# Notebook: a nanobody against a Lachnospiraceae HMA domain

The target was an HMA domain-containing protein from Lachnospiraceae, and the chain used may be one domain of it. HMA domains are small folds best known for binding metal ions through a pair of cysteines.

Target sequence: MLDVQREEIAAAKIKRKKRKLTGPVIAKKTMFITGMHCEHCVQSVTDSLNRIDGVSARVDLNKSCAEISLDREIGEDILICAVEKAGFLVESIQS

The binder was a nanobody of 114 residues.

Starting design: DVQLQESGGGLVQAGGSLRLSCAASGSVSSFSSMGWWRQAPGKEREFVARIFDTGNIFLADSVKGRFTISIDSAENTLALQMNRLKPEDTAVYYCFAFRGVAYWGQGTQVTVSS

Backbone model:
Amino acid sequence: MLDVQREEIAAAKIKRKKRKLTGPVIAKKTMFITGMHCEHCVQSVTDSLNRIDGVSARVDLNKSCAEISLDREIGEDILICAVEKAGFLVESIQS
Amino acid sequence: DVQLQESGGGLVQAGGSLRLSCAASGSVSSFSSMGWWRQAPGKEREFVARIFDTGNIFLADSVKGRFTISIDSAENTLALQMNRLKPEDTAVYYCFAFRGVAYWGQGTQVTVSS
């Protein structure tokens, strides 16, 4: 059953991209990031952001950005530090 | 619109100190953060230090304990005090200011000789 194997592989890839929020989304931000060149870079940024309570982030390598959903007030300083600690430059943040 | 001008770079022996300054054309209080990145020849830009309008300071692990970042509101400048300099600190140092987007200075050369 080739279709089942493909669905399982796709589901596994999707899981690493999103963290579960505990409340309703109150804010969304798009963070533009320079220096991501591969899936390891994407995973590193994704993990760094999603460790923060109240953050659900999805990174798009082709658009060089992170789409960030927040369920509570979180300062941009916290978001920026997580990405820069992972070694990547934050160019801008848009709401 | 935003202009940033670095100064204080130069040549120094290993173990020495330098103080970089960055003058801003607008009030330093108008930015949510200011900071320093650096770029050594043949390398990508590397984060050095950032100070936020909340007072929070973030330093790269490689400079903790040696570098200090501060804002002088009276002089309207950002400063980077660099102590116990190593040859590995040799780079062009760029000031930046952040208000939704990063604004960059032209860079100042720091060279640390062994």

Every pose and every verdict on binding below was computed from predicted structures; nothing was measured at the bench. Residues are numbered sequentially along each chain as shown, not by an antibody scheme. The starting design had no placement on the target that could be trusted, so its contacts could not be read. It served as the first baseline.

## G to I at position 100 and V to L at position 101

This double mutant was inferior to the baseline by the score, and the start was kept. Both edits sat in CDR3. Neither the old nor the new residues had a reliable placement, so contacts cannot explain the drop. One possible reason is that I100 is far bulkier than glycine and stiffens the loop.

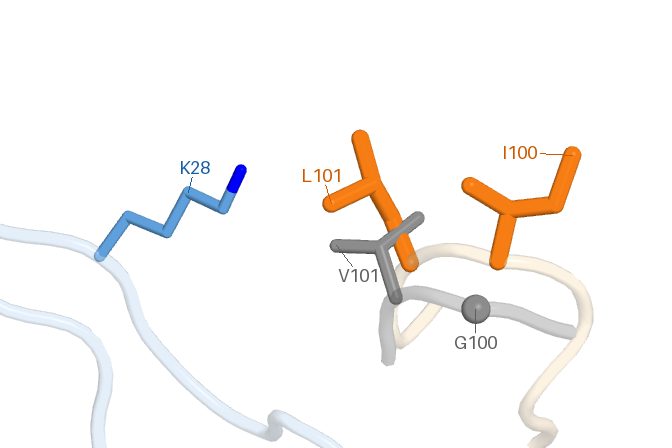
Close-up of G to I at 100 and V to L at 101, with the old binder laid onto the new pose: old side chains gray, new ones orange, and the target's K28 blue. The close-ups each come from a single predicted structure, whose polar contacts are dashed; a bond that most other predictions lack is treated as absent in the text.

## N to Y at position 56

Predicted affinity was higher for this mutant, and it became the baseline. N56, in CDR2, had no readable contact before the edit. Y56 lay against the target's C81, on a helix. The likely gain is a broad aromatic ring where a small polar side chain had been, which suits a cysteine neighbor better.

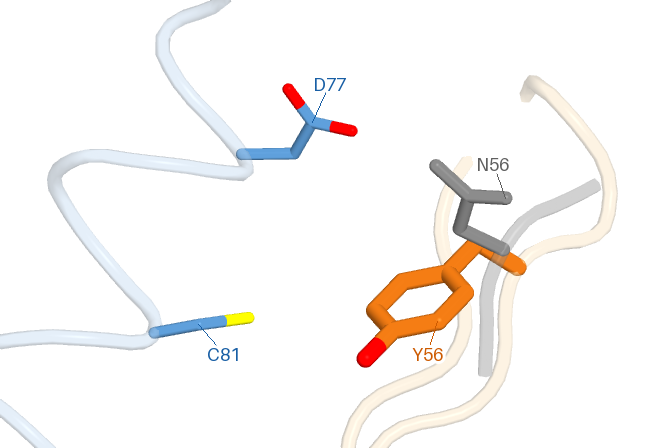
Close-up of N to Y at position 56, with the target's D77 and C81.

## S to T at position 32

The mutant was inferior by the score, so the baseline with Y56 stayed. S32, in CDR1, had made no lasting contact with the target, and T32 came without a dependable pose. The edit adds only one methyl group, and the contacts give no reason for the loss.

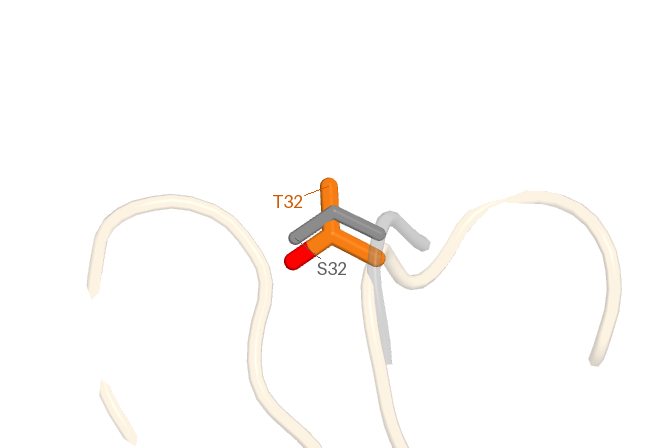
Close-up of S to T at position 32, where no target residue is near enough to be drawn.

## F to V at positions 58 and 98, and V to T at position 101

Predicted affinity was much lower, and the baseline was kept. In it, F58 of CDR2 rested on the target's helix at C81, E84 and K85. F98 of CDR3 covered I80 and the strand residues V90, S92 and I93, while V101 touched S92. None of these contacts could be read in the mutant. Valine probably fills too little of the space left by either phenylalanine, but the edits came together and cannot be ranked.

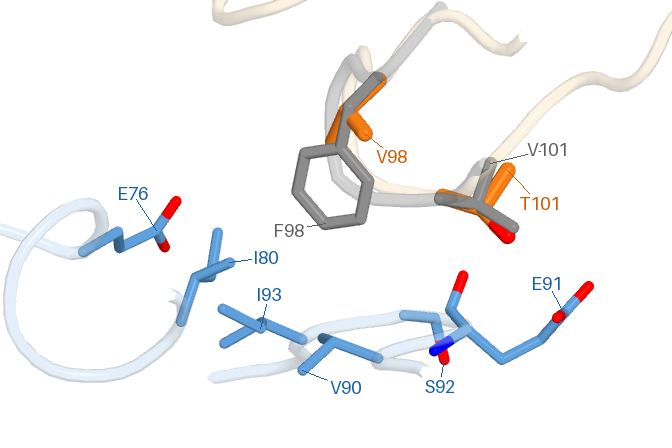
Close-up of F to V at 98 and V to T at 101, laid onto the earlier design's pose, with the target's E76, I80, V90, E91, S92 and I93.

## F to L at position 58

This single edit made the mutant much inferior by the score; the baseline stayed. F58 had leaned on C81, E84 and K85, and L58 had no dependable contact with them. Here the loss belongs to position 58 alone. Leucine is greasy too, so the flat aromatic ring itself, rather than oiliness, seems to be what mattered.

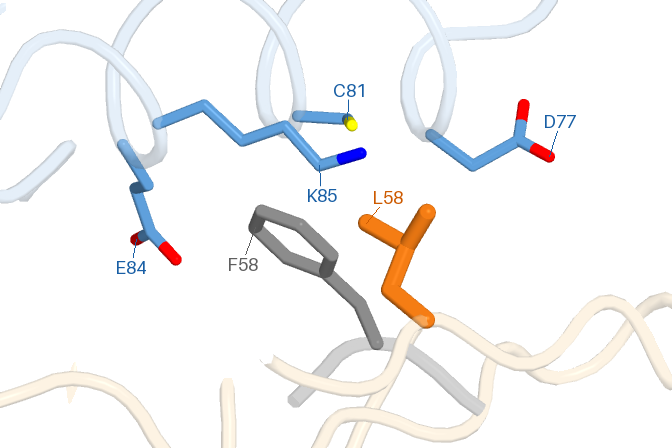
Close-up of F to L at position 58, with the target's D77, C81, E84 and K85.

## R to G at position 50, F to Q at position 98 and G to P at position 100

Much lower predicted affinity followed, and the baseline was unchanged. R50 of CDR2 had formed a salt bridge with the target's E84 and lain against I80. F98 had covered I80, V90, S92 and I93, and the backbone of G100 had hydrogen-bonded with the backbone of I93. No trusted pose remained. Glycine at 50 has no charge to offer E84, a plausible part of the cost, though the three edits cannot be separated.

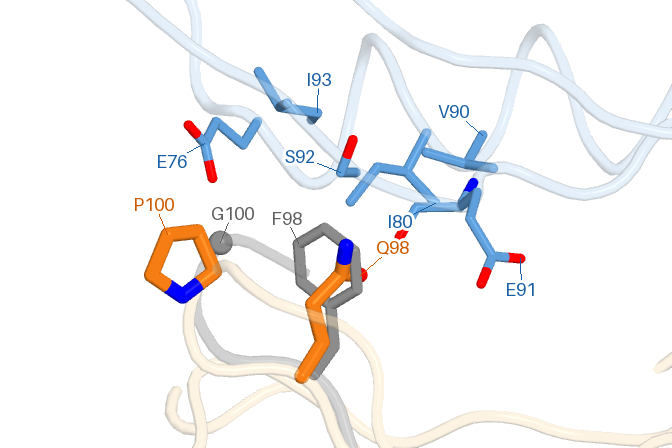
Close-up of F to Q at 98 and G to P at 100, laid onto the earlier design's pose, with the target's E76, I80, V90, E91, S92 and I93.

## F to E at position 52 and Y to N at position 56

By the score this mutant was much inferior, and the baseline held. F52, in CDR2, had sat over D77, I80 and C81 of the target's helix, next to where Y56 met C81. Neither replacement had a readable contact. N56 simply restored the starting residue, already seen to be the weaker choice. E52 probably added harm by bringing a negative charge up to D77.

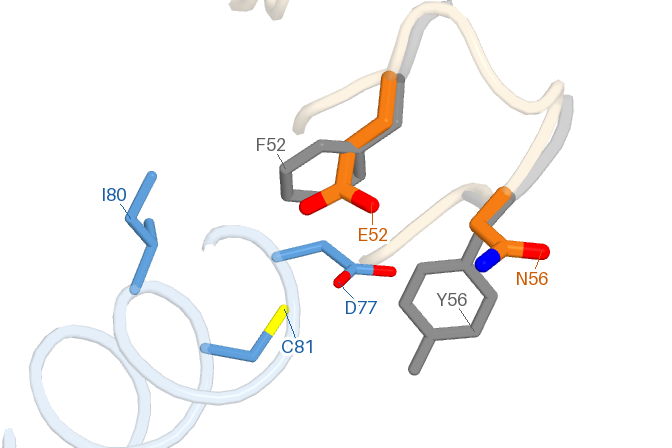
Close-up of F to E at 52 and Y to N at 56, laid onto the earlier design's pose, with the target's D77, I80 and C81.

## V to N at position 101

The mutant was level with the baseline by the score, and the baseline was not replaced. N101 still lay against the target's S92, as V101 had. The binder's F58 lost its contact with E84, at no visible cost. A polar side chain next to a serine is a reasonable match, which may be why the swap was tolerated.

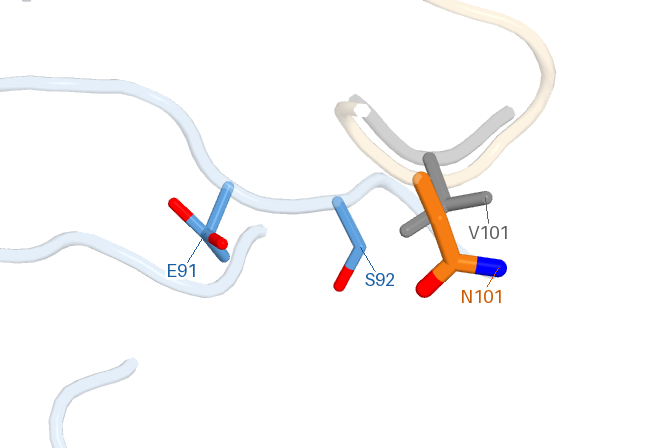
Close-up of V to N at position 101, with the target's E91 and S92.

## R to Y at position 50, F to Q at position 52 and F to W at position 98

Predicted affinity was much lower, so the baseline remained. The edits touched the R50 salt bridge with E84, the F52 contacts with D77, I80 and C81, and the F98 patch on I80, V90, S92 and I93. None survived in a pose worth trusting. Tyrosine cannot replace arginine's positive charge, a likely contributor, but the blame cannot be divided.

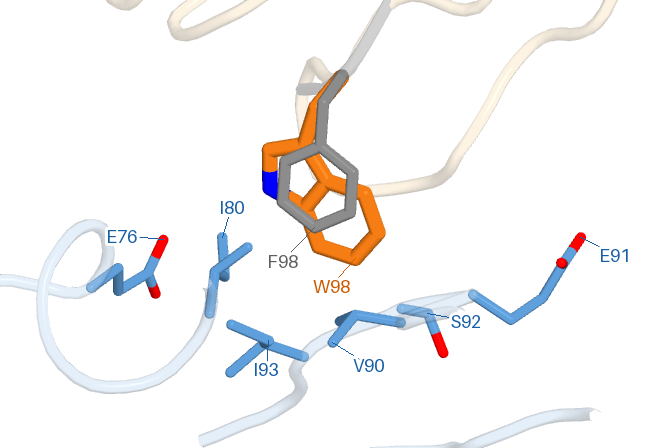
Close-up of F to W at position 98, laid onto the earlier design's pose, with the target's E76, I80, V90, E91, S92 and I93.

## R to L at position 50, F to I at position 58 and A to Y at position 102

The mutant was much inferior by the score, and the baseline was kept. Leucine at 50 gave up the charge that had faced E84, and isoleucine at 58 gave up the ring over C81, E84 and K85. At 102, in CDR3, the backbone of A102 had hydrogen-bonded with the backbone of E91, and with Y102 that bond could no longer be read. Since F58L alone had cost much, losing the ring at 58 probably counted here too.

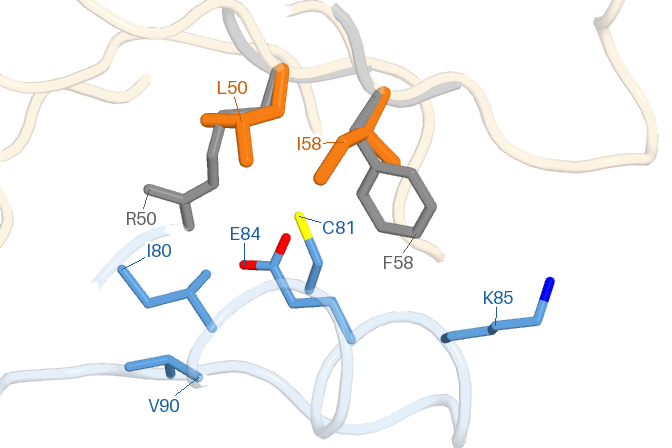
Close-up of R to L at 50 and F to I at 58, laid onto the earlier design's pose, with the target's I80, C81, E84, K85 and V90.

## V to N at position 101 and A to Y at position 102

Much lower predicted affinity again left the baseline in place. N101 alone had been level, so the drop points to Y102, at least in this pairing. Both V101's contact with S92 and the backbone bond between A102 and E91 became unreadable. Tyrosine is probably too bulky for a spot where the loop runs close to the target's strand.

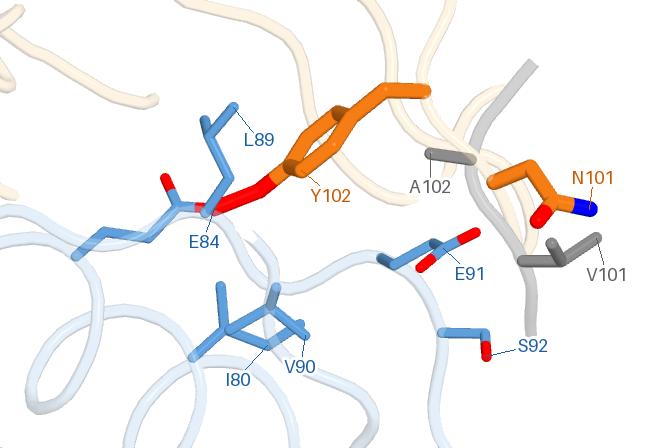
Close-up of V to N at 101 and A to Y at 102, with the target's I80, E84, L89, V90, E91 and S92.

## F to L at position 52 and V to P at position 101

This mutant was much inferior by the score; the baseline stood. F52 had covered D77, I80 and C81, and V101 had touched S92. Neither L52 nor P101 had a dependable contact. Proline's rigidity may have disturbed CDR3, but leucine's missing ring is just as open to suspicion, and nothing here separates them.

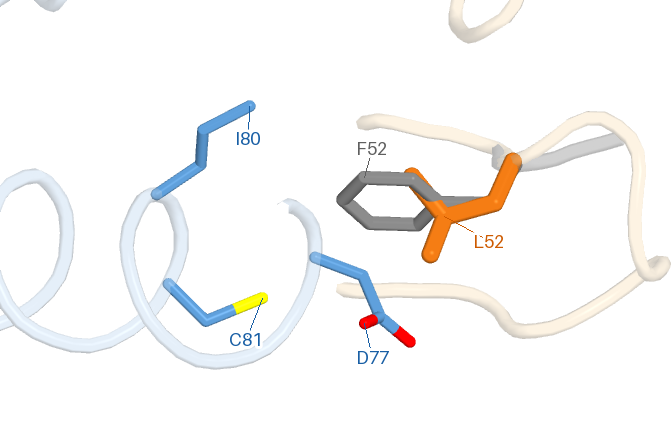
Close-up of F to L at position 52, laid onto the earlier design's pose, with the target's D77, I80 and C81.

## R to K at position 50 and F to P at position 58

Predicted affinity was lower, though not drastically, and the baseline was retained. Lysine kept the positive charge at 50, yet no salt bridge with E84 could be read. P58 likewise showed no trusted contact with C81, E84 or K85. Proline has no aromatic ring, which fits the earlier loss with leucine at 58.

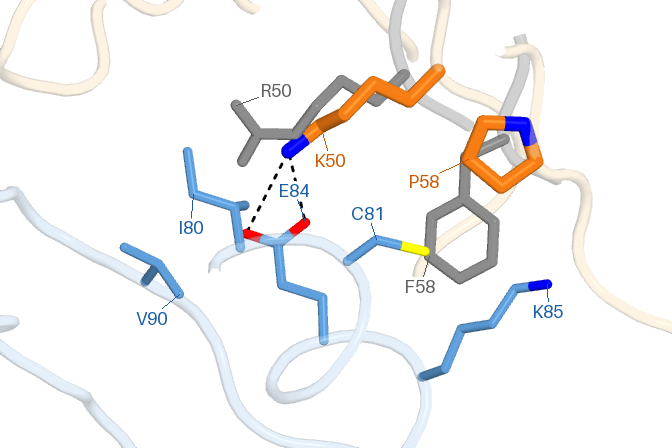
Close-up of R to K at 50 and F to P at 58, with the target's I80, C81, E84, K85 and V90.

## F to I at position 58 and F to W at position 98

By the score the mutant was much inferior, and the baseline stayed. The contacts of F58 with the helix and of F98 with I80, V90, S92 and I93 both went unread. Isoleucine, like leucine, lacks the ring at 58, and that alone might account for much of the loss. Whether the larger W98 could be accepted by itself remains unknown.

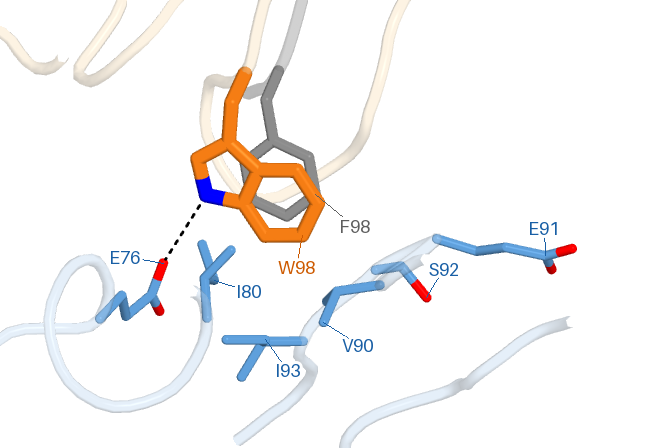
Close-up of F to W at position 98, with the target's E76, I80, V90, E91, S92 and I93.

## R to K at position 50

Alone, this edit gave much lower predicted affinity, and the baseline was kept. R50 had paired with E84 and lain along I80; K50 had no reliable contact with either. Charge by itself therefore seems insufficient, and arginine's larger, flatter end group may matter. Oddly, the mutant that also carried P58 had fallen less far, which the contacts do not explain.

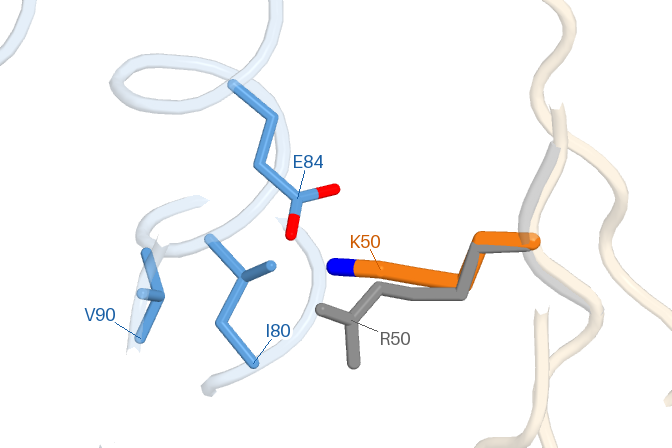
Close-up of R to K at position 50, laid onto the earlier design's pose, with the target's I80, E84 and V90.

## S to T at position 32, V to N at position 101 and A to T at position 102

Predicted affinity was much higher, and this triple mutant became the baseline. T32 hydrogen-bonded with the target's E76. The side chain of T102 hydrogen-bonded to the backbone of V90 and E91 and lay against E91, while the backbone bond with E91 was kept. N101 only grazed E91 and S92. The binder's F98 gained E76 and lost V90.

Threonine is small and polar, so it probably adds bonds at 102 without tyrosine's bulk. T32 alone had been inferior and N101 alone level, which makes T102 or the combination the likelier source, but T102 was never isolated.

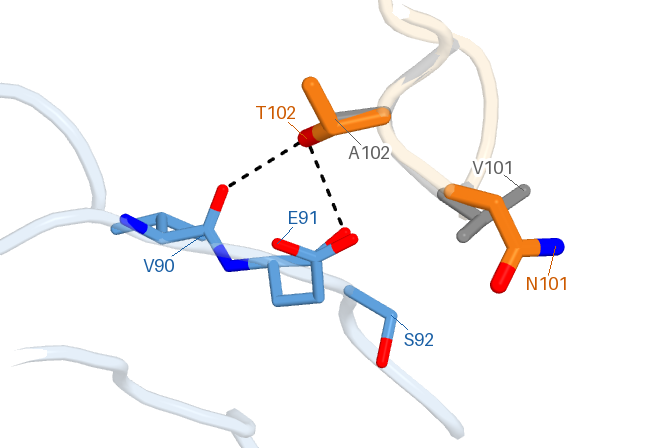
Close-up of V to N at 101 and A to T at 102, with the target's V90, E91 and S92.

## T to S at position 54

The mutant was on a par with the new baseline by the score, and the baseline was kept. Position 54, in CDR2, had no lasting contact with the target before or after. Trimming one methyl group there would be expected to change little.

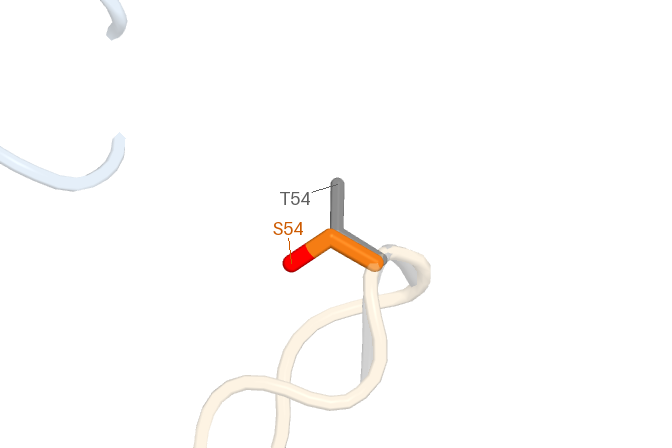
Close-up of T to S at position 54, where no target residue is near enough to be drawn.

## F to Y at position 31 and D to S at position 53

This mutant was superior by the score and became the baseline. Neither Y31 in CDR1 nor S53 in CDR2 held a lasting contact with the target, and nor had F31 or D53, so the contacts do not explain the gain. Removing D53's negative charge may have eased its approach to an acidic face that includes E76, D77 and E84. The two edits were not separated.

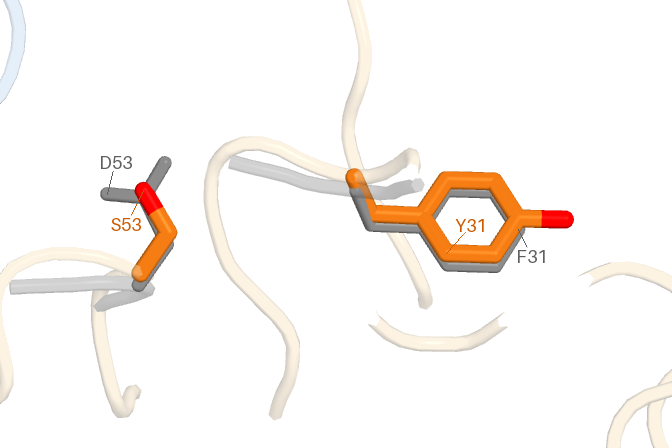
Close-up of F to Y at 31 and D to S at 53, where no target residue is near enough to be drawn.

## T to S at position 54, again

On the newer baseline, predicted affinity was again about the same, and the edit was not carried forward. S54 touched the target no more than T54 had, which fits a position outside the interface.

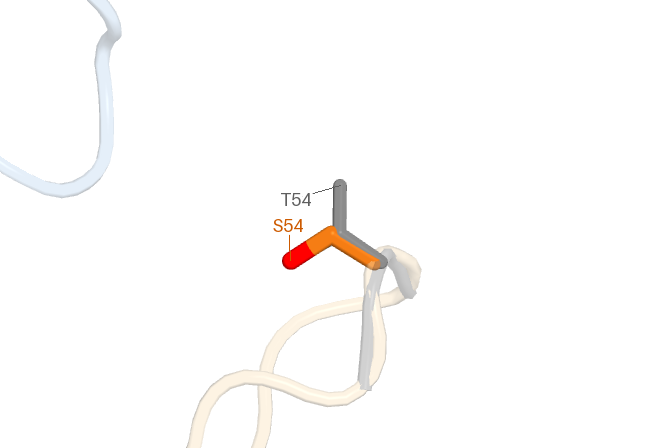
Close-up of T to S at position 54 on the later baseline, where no target residue is near enough to be drawn.

## The best design

The overall best was the mutant with Y31 and S53, which also carried T32, Y56, N101 and T102. Its predicted affinity was much higher than the start's, and its modelled interface was confident.

Final design: DVQLQESGGGLVQAGGSLRLSCAASGSVSSYTSMGWWRQAPGKEREFVARIFSTGYIFLADSVKGRFTISIDSAENTLALQMNRLKPEDTAVYYCFAFRGNTYWGQGTQVTVSS

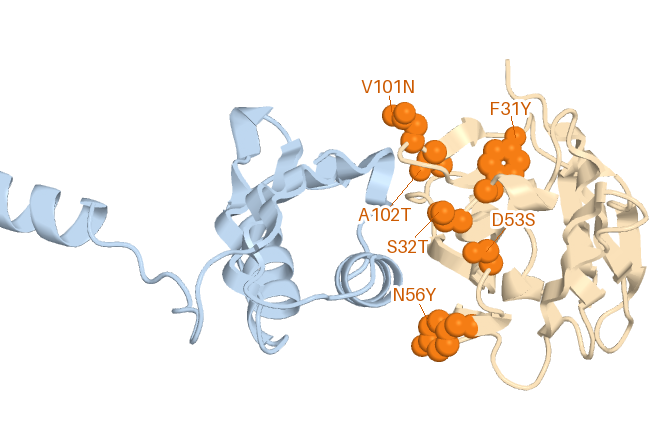
The whole final complex, with the target pale blue, the binder pale orange, and the side chains that differ from the start as orange spheres.

## What this target wants from a binder

The predictions favor a binder that covers one helix of the target (E76 to K85) with aromatic rings and an arginine, and runs CDR3 along the neighboring strand (L89 to I93).

At position 50 they favor arginine, which pairs with E84 and lies on I80. Lysine alone lost heavily, and glycine, tyrosine and leucine lost in company. At 58 they favor phenylalanine over C81, E84 and K85; leucine failed alone, and valine, isoleucine and proline failed alongside other edits.

Phenylalanine is also the best choice seen at 52, over D77 and C81, and at 98, over E76, I80, S92 and I93. Every replacement there came with other edits, so the case is strong but not isolated. An acid at 52, close to D77, looks especially unwise.

In CDR3, keeping G100 is favored, since its backbone bonds with I93 and both replacements lost, though never alone. Position 102 favors a small side chain, with threonine the most promising and tyrosine best avoided. Position 101 accepts valine or asparagine.

Tyrosine at 56 helped early, although its contact with C81 was not among those of the final pose. Threonine at 32 is favored only alongside the CDR3 edits, where it reached E76. Position 54 appears indifferent between threonine and serine. The framework residues W37, F47 and W104 also line the modelled interface, around E84, F88 and L89; they were never edited, so keeping them is the cautious choice.